# Substitutions in a minibinder for HspR

A leucine at the end of a helix stands out in the binding site on HspR, a bacterial transcriptional repressor, because it offers a binder both a greasy side chain and a backbone open to hydrogen bonding. Around it lies a largely hydrophobic surface with a few polar and charged residues. All structures and binding effects described here come from computation, and none has been measured.

Target sequence: MNEEKHRPRYVIHIAAELVGVKTHTLRYYERSGLVKPQRSPGNIRLYSEDDLETLRRVRNLMDDLGVNMAGVEVINNMLEKMTEMAREVDRLHAELRRLQQE

Starting design, a minibinder of 92 residues: GLDIDEDSTLDEVMKEADKFLDEYAKKGDKKQAKAIKKFLKEIKDDSDDLNDEELAKPLRFILKKADGGESPADVANLLAAFVLLYLLAKAS

Computed backbone of the complex, before any changes:
Amino acid sequence: MNEEKHRPRYVIHIAAELVGVKTHTLRYYERSGLVKPQRSPGNIRLYSEDDLETLRRVRNLMDDLGVNMAGVEVINNMLEKMTEMAREVDRLHAELRRLQQE
Amino acid sequence: GLDIDEDSTLDEVMKEADKFLDEYAKKGDKKQAKAIKKFLKEIKDDSDDLNDEELAKPLRFILKKADGGESPADVANLLAAFVLLYLLAKAS
């Protein structure tokens, strides 16, 4: 198989039609980190065949799991905060060790 | 309530998630509960031993919301969203 499945081909309106969703939904998927289409030099979203397969999987999983985008936003924010808290704890532990060495 | 704290292992957290989802299937959305259980099992079966805390920590946080008074439907929706995001990240 050559690189044809990865080639950016479809602008957002065509990708939405091929997947069976609205363009607003595709923008939500991208903002939520569920798909990362390539961008042309004019900052135009271009979806590949692999992207369409991913989008169909996302759509099907969202239907099966009963996911709404509000829930996705909450989980994304939660995971980001957990990462930030872990870094803060590490920084405080390192600072404490430095002070104890004096 | 659920028996979860900061020291709960992934195995313990998965058992509590199953308990929550079994109860949710009785009084809420049975189809959603079954789907979440199925994908959580697949995630657990495919997980690397070194990634246990990467799975356990978010799940503990979500399930503790049930003990904090969040509705079962809201907790189930958060579990579903986590499962979705995890499966998509793993596929990348």

That leucine is Leu65 of the target, and in the starting design the binder's helix 2 lies against it. Binder helix 3 covers target Ile75, Met78, Leu79 and Met82, while helix 4 runs across the site, from target Val74 and Ile75 to Leu34 and Val58. Each trial alters the best design so far, called the incumbent, and is compared with it.

1. What does Phe39Arg, in binder helix 2, do to the starting design? Predicted affinity rises. The phenylalanine rests on target Leu61 and Leu65. The arginine gives up Leu61, stays against Leu65 and forms a salt bridge with target Asp64. It probably suits this spot because its hydrocarbon stem can cover a leucine while its charged tip reaches the neighboring acid. Arg39 is carried forward.

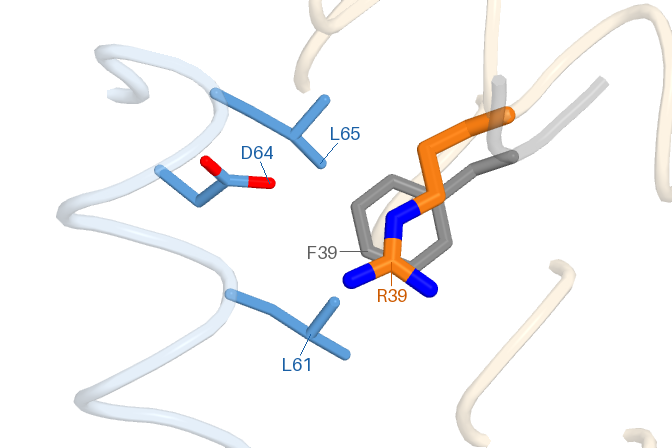
Phe39Arg is shown with target Leu61, Asp64 and Leu65, with the old side chain in gray, the new one in orange and target residues in blue. Each close-up shows one of several predicted models, with close polar atoms joined by dashes; the text goes by what most predictions agree on, which may be fewer bonds.

2. How does Pro58Ile, in helix 3, fare? It scores below the incumbent. The proline touches target Leu79, whereas the isoleucine also reaches Met78 and Met82. Meanwhile, binder Phe61 loses its contact with target Met82. The larger side chain may crowd a neighbor that was already well placed, so touching more of the target need not mean fitting it better. Pro58 stays.

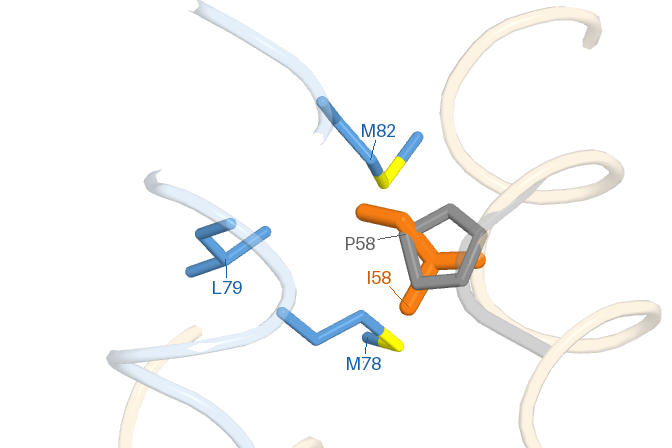
Pro58Ile is shown beside target Met78, Leu79 and Met82.

3. What happens when helix 4 takes Leu84Gly, Leu88Met and Ala91Lys together? Predicted affinity falls sharply. In the incumbent, binder Leu84 sits against target Leu61, Met62 and Val67, binder Leu88 meets target Arg57, Val58 and Leu61, and binder Ala91 only grazes that arginine. The variant cannot be placed reliably on the target, so its contacts are unknown. Glycine would remove a hydrophobic side chain and could loosen the helix, and lysine would bring a positive charge near another, but the trial does not separate these possibilities. None of the substitutions is kept.

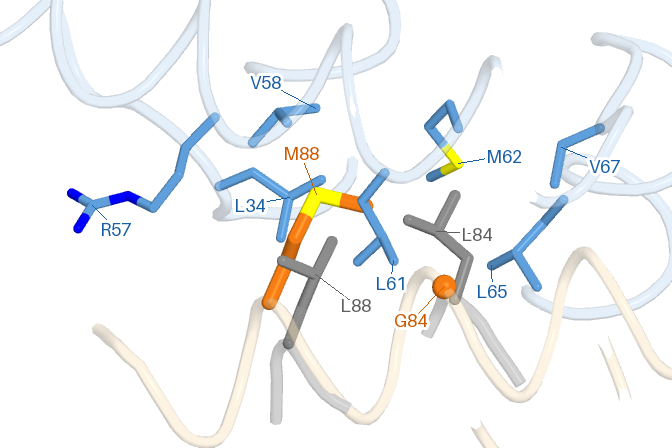
Leu84Gly and Leu88Met are shown with target Leu34, Arg57, Val58, Leu61, Met62, Leu65 and Val67.

4. Where do Leu78Gln and Val83Ile, both in helix 4, leave the design? The pair scores above the incumbent. Each position keeps its partners: target Val74 and Ile75 for Gln78, and target Leu65 for Ile83. Elsewhere, binder Asn77 gains a hydrogen bond to the backbone of target Asn68, while binder Phe61, Leu84 and Leu88 lose touch with target Met82, Val67 and Leu61, respectively. A small shift in seating may favor the new bond, though the contacts do not clearly explain the gain and neither substitution can be credited alone. Both are carried forward.

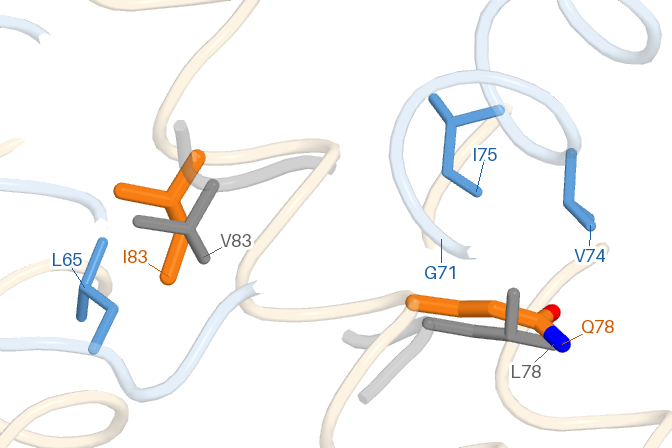
Leu78Gln and Val83Ile are shown with target Leu65, Gly71, Val74 and Ile75.

5. What comes of Arg39Phe, which restores the original residue in helix 2? Predicted affinity falls. In this incumbent the arginine lies against target Leu65, with no salt bridge evident. Phenylalanine keeps that contact and regains target Leu61, but binder Asn77 loses its hydrogen bond to the backbone of target Asn68. Arginine is thus preferred in two backgrounds, and the salt bridge may not be the whole reason: this residue could also influence how the binder settles on the site. Arg39 remains.

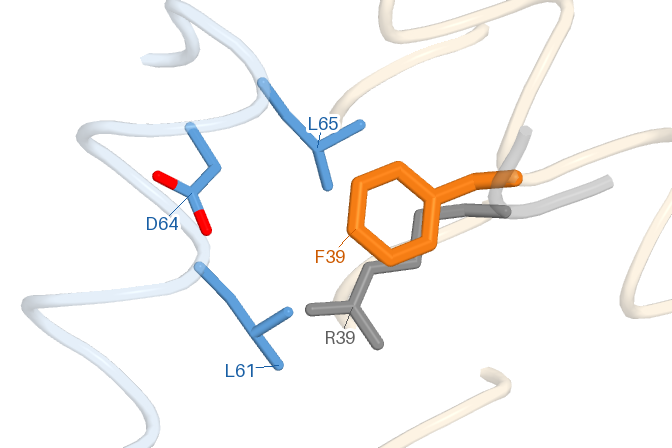
Arg39Phe is shown near target Leu61, Asp64 and Leu65.

6. How does the design respond to Arg39Phe, Pro58Phe and Gln78Ala at once? It scores far below the incumbent. The substitutions span helices 2, 3 and 4, where Arg39 touches target Leu65, Pro58 touches target Leu79 and Met82, and Gln78 touches target Val74 and Ile75. No dependable model of the new complex emerges. Arg39Phe is already unfavorable alone, but this trial cannot apportion the larger loss. The incumbent stands.

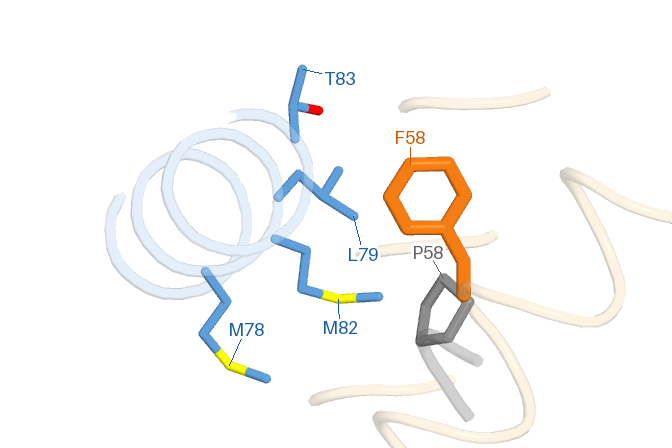
Pro58Phe is shown with target Met78, Leu79, Met82 and Thr83.

7. What is the effect of Ile36Phe, Ile62Trp and Ala80Trp? Predicted affinity falls steeply. Before the change, Ile36 in helix 2 just brushes target Leu65, Ile62 in helix 3 fits against target Ile75 and Met78, and Ala80 in helix 4 sits on target Leu65. Afterward the binder's position is too uncertain to assign contacts. Aromatic rings match a hydrophobic surface in chemistry, but one or more of these may be too large for the available space. All are discarded.

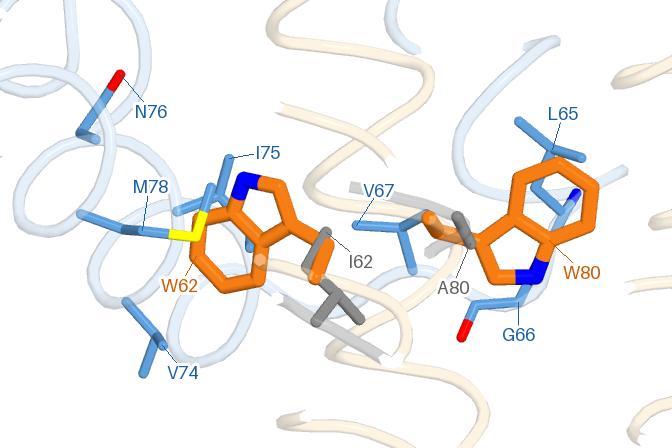
Ala80Trp and Ile62Trp are laid onto the earlier design's pose, with target Leu65, Gly66, Val67, Val74, Ile75, Asn76 and Met78.

8. What does Asn77Trp do on its own in helix 4? The variant scores far below the incumbent. The asparagine hydrogen-bonds to Asn68, backbone included, in a loop of the target. With tryptophan, no trustworthy bound arrangement is found. Its broad, rigid ring cannot reproduce the amide's bonding and may fit poorly against the loop, although the result does not say which matters more. The substitution is dropped.

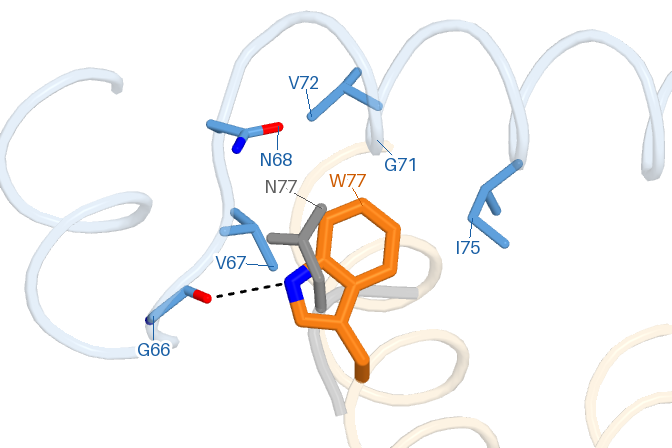
Asn77Trp is shown with target Gly66, Val67, Asn68, Gly71, Val72 and Ile75.

9. How does Gln78Ala, also in helix 4, fare by itself? There is a large fall in predicted affinity. Glutamine lies along target Val74 and Ile75, as leucine does in the starting design, while the alanine variant has no reliable placement. Since both longer residues serve despite their different polarity, the position appears to need enough side chain to reach that hydrophobic pair. This substitution could also be enough to explain the loss in trial 6. Gln78 is retained.

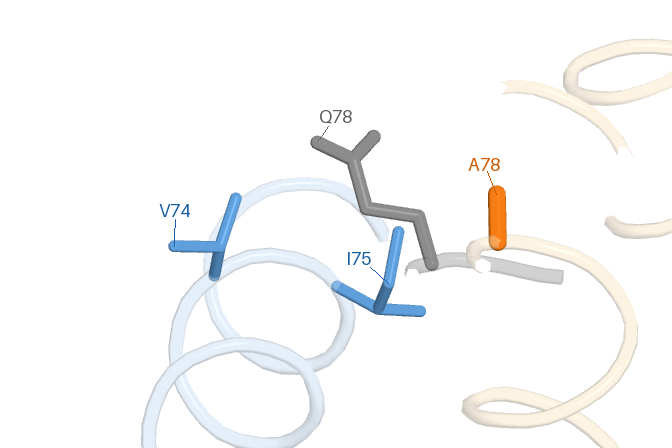
Gln78Ala is shown beside target Val74 and Ile75.

10. What follows from Arg39His, Lys65Val and Leu85Gln? Together they score far below the incumbent. Binder Arg39 rests on target Leu65, binder Lys65 in helix 3 hardly reaches target Val74, and binder Leu85 in helix 4 presses on target Ile75. The new contacts cannot be established. Putting a polar amide into the hydrophobic contact at position 85 is a plausible cost, as is shortening the arginine, but neither is tested alone here. The incumbent is unchanged.

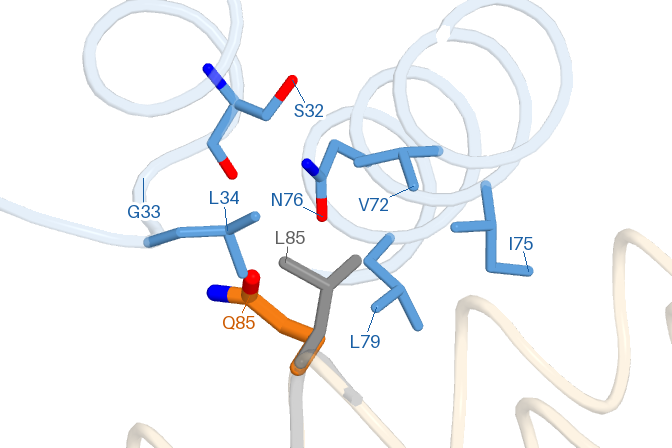
Leu85Gln is shown with target Ser32, Gly33, Leu34, Val72, Ile75, Asn76 and Leu79.

11. What happens with Ala80Tyr in helix 4? Predicted affinity falls a long way. Alanine's methyl group already touches target Leu65, and the tyrosine variant yields no convincing complex. The likely reason is that the helix passes too close to the target to admit a ring, which also fits the outcome with tryptophan here in trial 7. Ala80 stays.

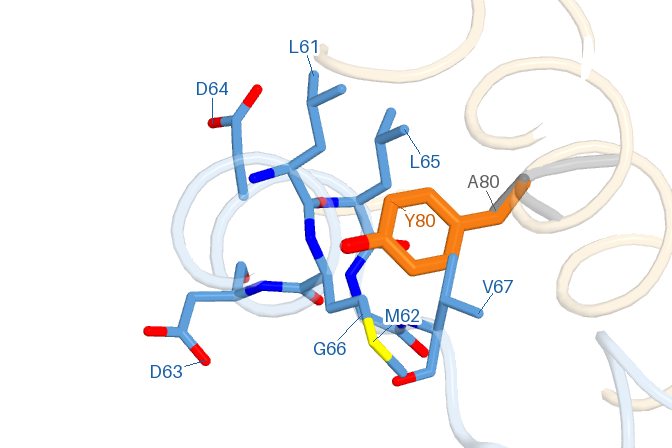
Ala80Tyr is laid onto the earlier design's pose, with the target stretch from Leu61 to Val67.

12. How do Gln32Ala in helix 2 and Pro58Phe in helix 3 compare with the incumbent? They score below it. Binder Gln32 hydrogen-bonds to the backbone of target Leu65 and Gly66, whereas alanine merely skims target Asp64 and Leu65. Phenylalanine keeps the proline's contacts with target Leu79 and Met82 and adds Met78. Binder Arg39 also loses touch with target Leu65. The missing hydrogen bonds are a reasonable suspect, but trial 2 suggests that bulk at position 58 may carry its own cost. Neither substitution is kept.

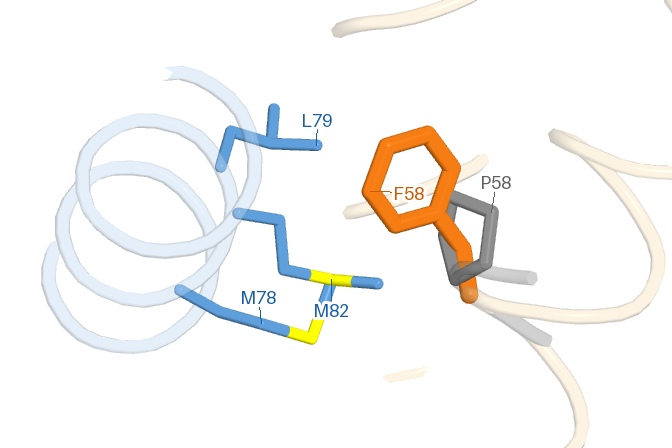
Pro58Phe is shown against target Met78, Leu79 and Met82.

13. What does Ile62Thr do in helix 3? It brings a steep fall in predicted affinity. The isoleucine nestles against target Ile75 and Met78, and with threonine the binder's placement becomes uncertain. Threonine branches in the same way but is shorter and bears a hydroxyl, so it probably covers this greasy patch poorly. Ile62 remains.

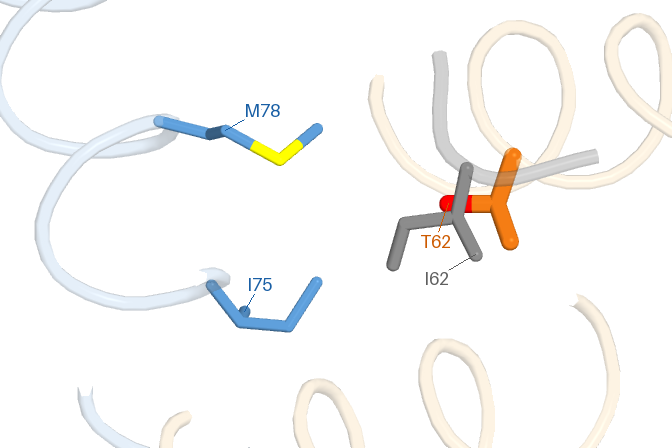
Ile62Thr is shown with target Ile75 and Met78.

14. Where do Lys65Leu in helix 3 and Asn77Gln and Leu85Met in helix 4 take the design? It scores below the incumbent. Binder position 65 goes from a faint touch on target Val74 to no lasting contact. Gln77 trades the hydrogen bonds with target Asn68 for a bond to the backbone of target Gly66 and a contact with Val67. Met85 keeps target Ile75 and adds Asn76. The altered grip on the loop may be a poor exchange, but the contacts single out no cause. The set is not carried forward.

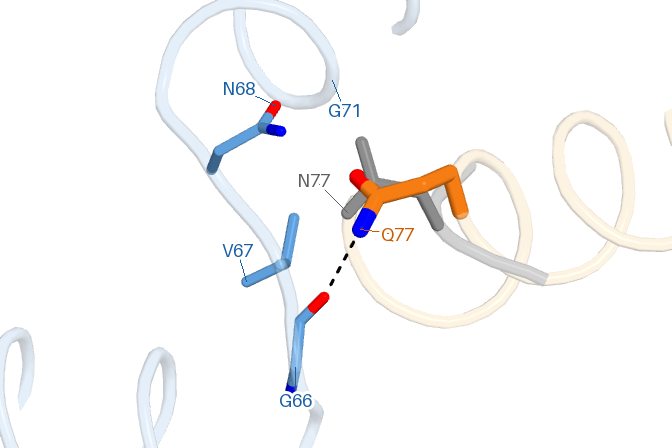
Asn77Gln is shown with target Gly66, Val67, Asn68 and Gly71.

15. What comes of Ile36Val in helix 2 with Asn77Met and Leu88Ile in helix 4? Predicted affinity rises. Val36, like the isoleucine before it, only grazes target Leu65. Met77 gives up the hydrogen bonds to target Asn68 and instead lies along target Gly66, Val67, Asn68 and Gly71. Where Leu88 touches target Val58, Ile88 also meets target Leu34, Arg57 and Leu61. In addition, binder Phe61 regains target Met82, and binder Leu84 and Leu85 both reach target Leu34. Broader packing seems to outweigh the lost bonds, and flexible methionine may follow the loop in a way that tryptophan cannot. The credit belongs to the set, which is carried forward whole.

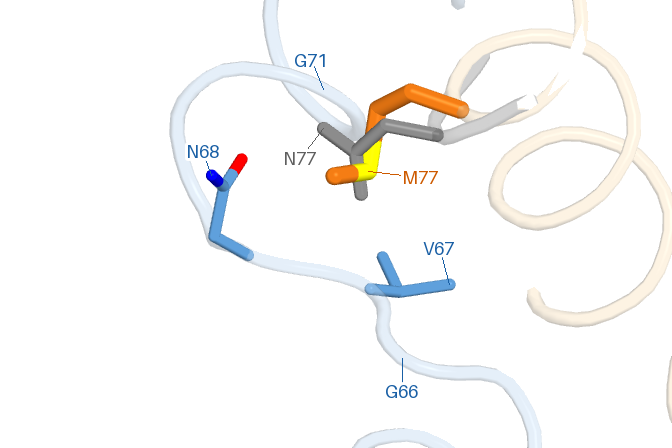
Asn77Met is shown with target Gly66, Val67, Asn68 and Gly71.

16. How does the design respond to Ala35His in helix 2 and Ile88Asp in helix 4? The pair scores far below the incumbent. Binder Ala35 sits against target Asp64 and Leu65, and binder Ile88 against target Leu34, Arg57, Val58 and Leu61. The variant's complex is too doubtful to describe. Aspartate might seem a partner for the target arginine, but it would place a charge among hydrophobic side chains, and histidine may be too large for the alanine's space. Either could be responsible, and neither is kept.

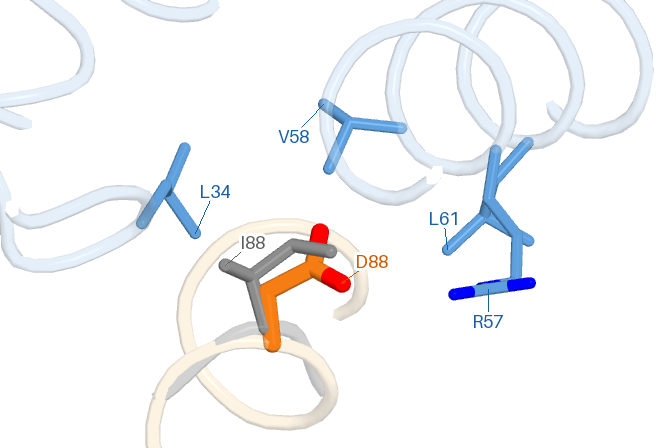
Ile88Asp is shown with target Leu34, Arg57, Val58 and Leu61.

The best design overall is the one from trial 15. It carries Ile36Val, Phe39Arg, Asn77Met, Leu78Gln, Val83Ile and Leu88Ile, scores far above the starting design, and has a confidently predicted interface.

Final sequence: GLDIDEDSTLDEVMKEADKFLDEYAKKGDKKQAKAVKKRLKEIKDDSDDLNDEELAKPLRFILKKADGGESPADVAMQLAAFILLYLIAKAS

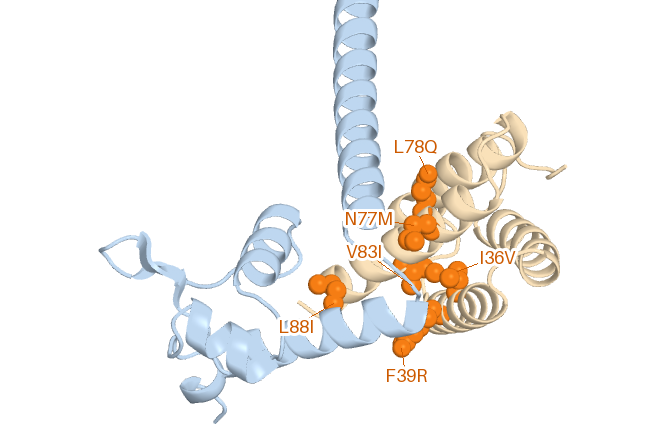
The whole final complex is shown with the target in pale blue, the binder in pale orange and the side chains that differ from the start as orange spheres.

For this target, the predictions favor a mostly hydrophobic binder face built around helix 4. Binder Ala81, Phe82 and Leu85 gather around target Ile75, binder Ile83 covers target Leu65, and binder Leu84, Leu87 and Ile88 cover the patch around target Leu61. Binder position 78 appears to need the reach of glutamine or leucine to meet target Val74 and Ile75. Methionine at 77 and isoleucine at 88 belong to the favored combination, although neither is tested alone. On helix 3, the predictions favor a compact proline at 58 and a hydrophobic isoleucine at 62, with binder Phe61 lying on the target's methionines.

Polar side chains are favored on helix 2, where binder Arg39 can pair with target Asp64 and binder Gln32 bonds to the backbone of target Leu65 and Gly66. Single substitutions argue against large rings at binder positions 77 and 80, phenylalanine at 39, isoleucine at 58, threonine at 62 and alanine at 78. With less certainty, the combined trials also warn against enlarging binder Ala35, removing the amide of Gln32, or putting glycine, a polar group or a charge in place of the hydrophobic side chains at 84, 85 and 88.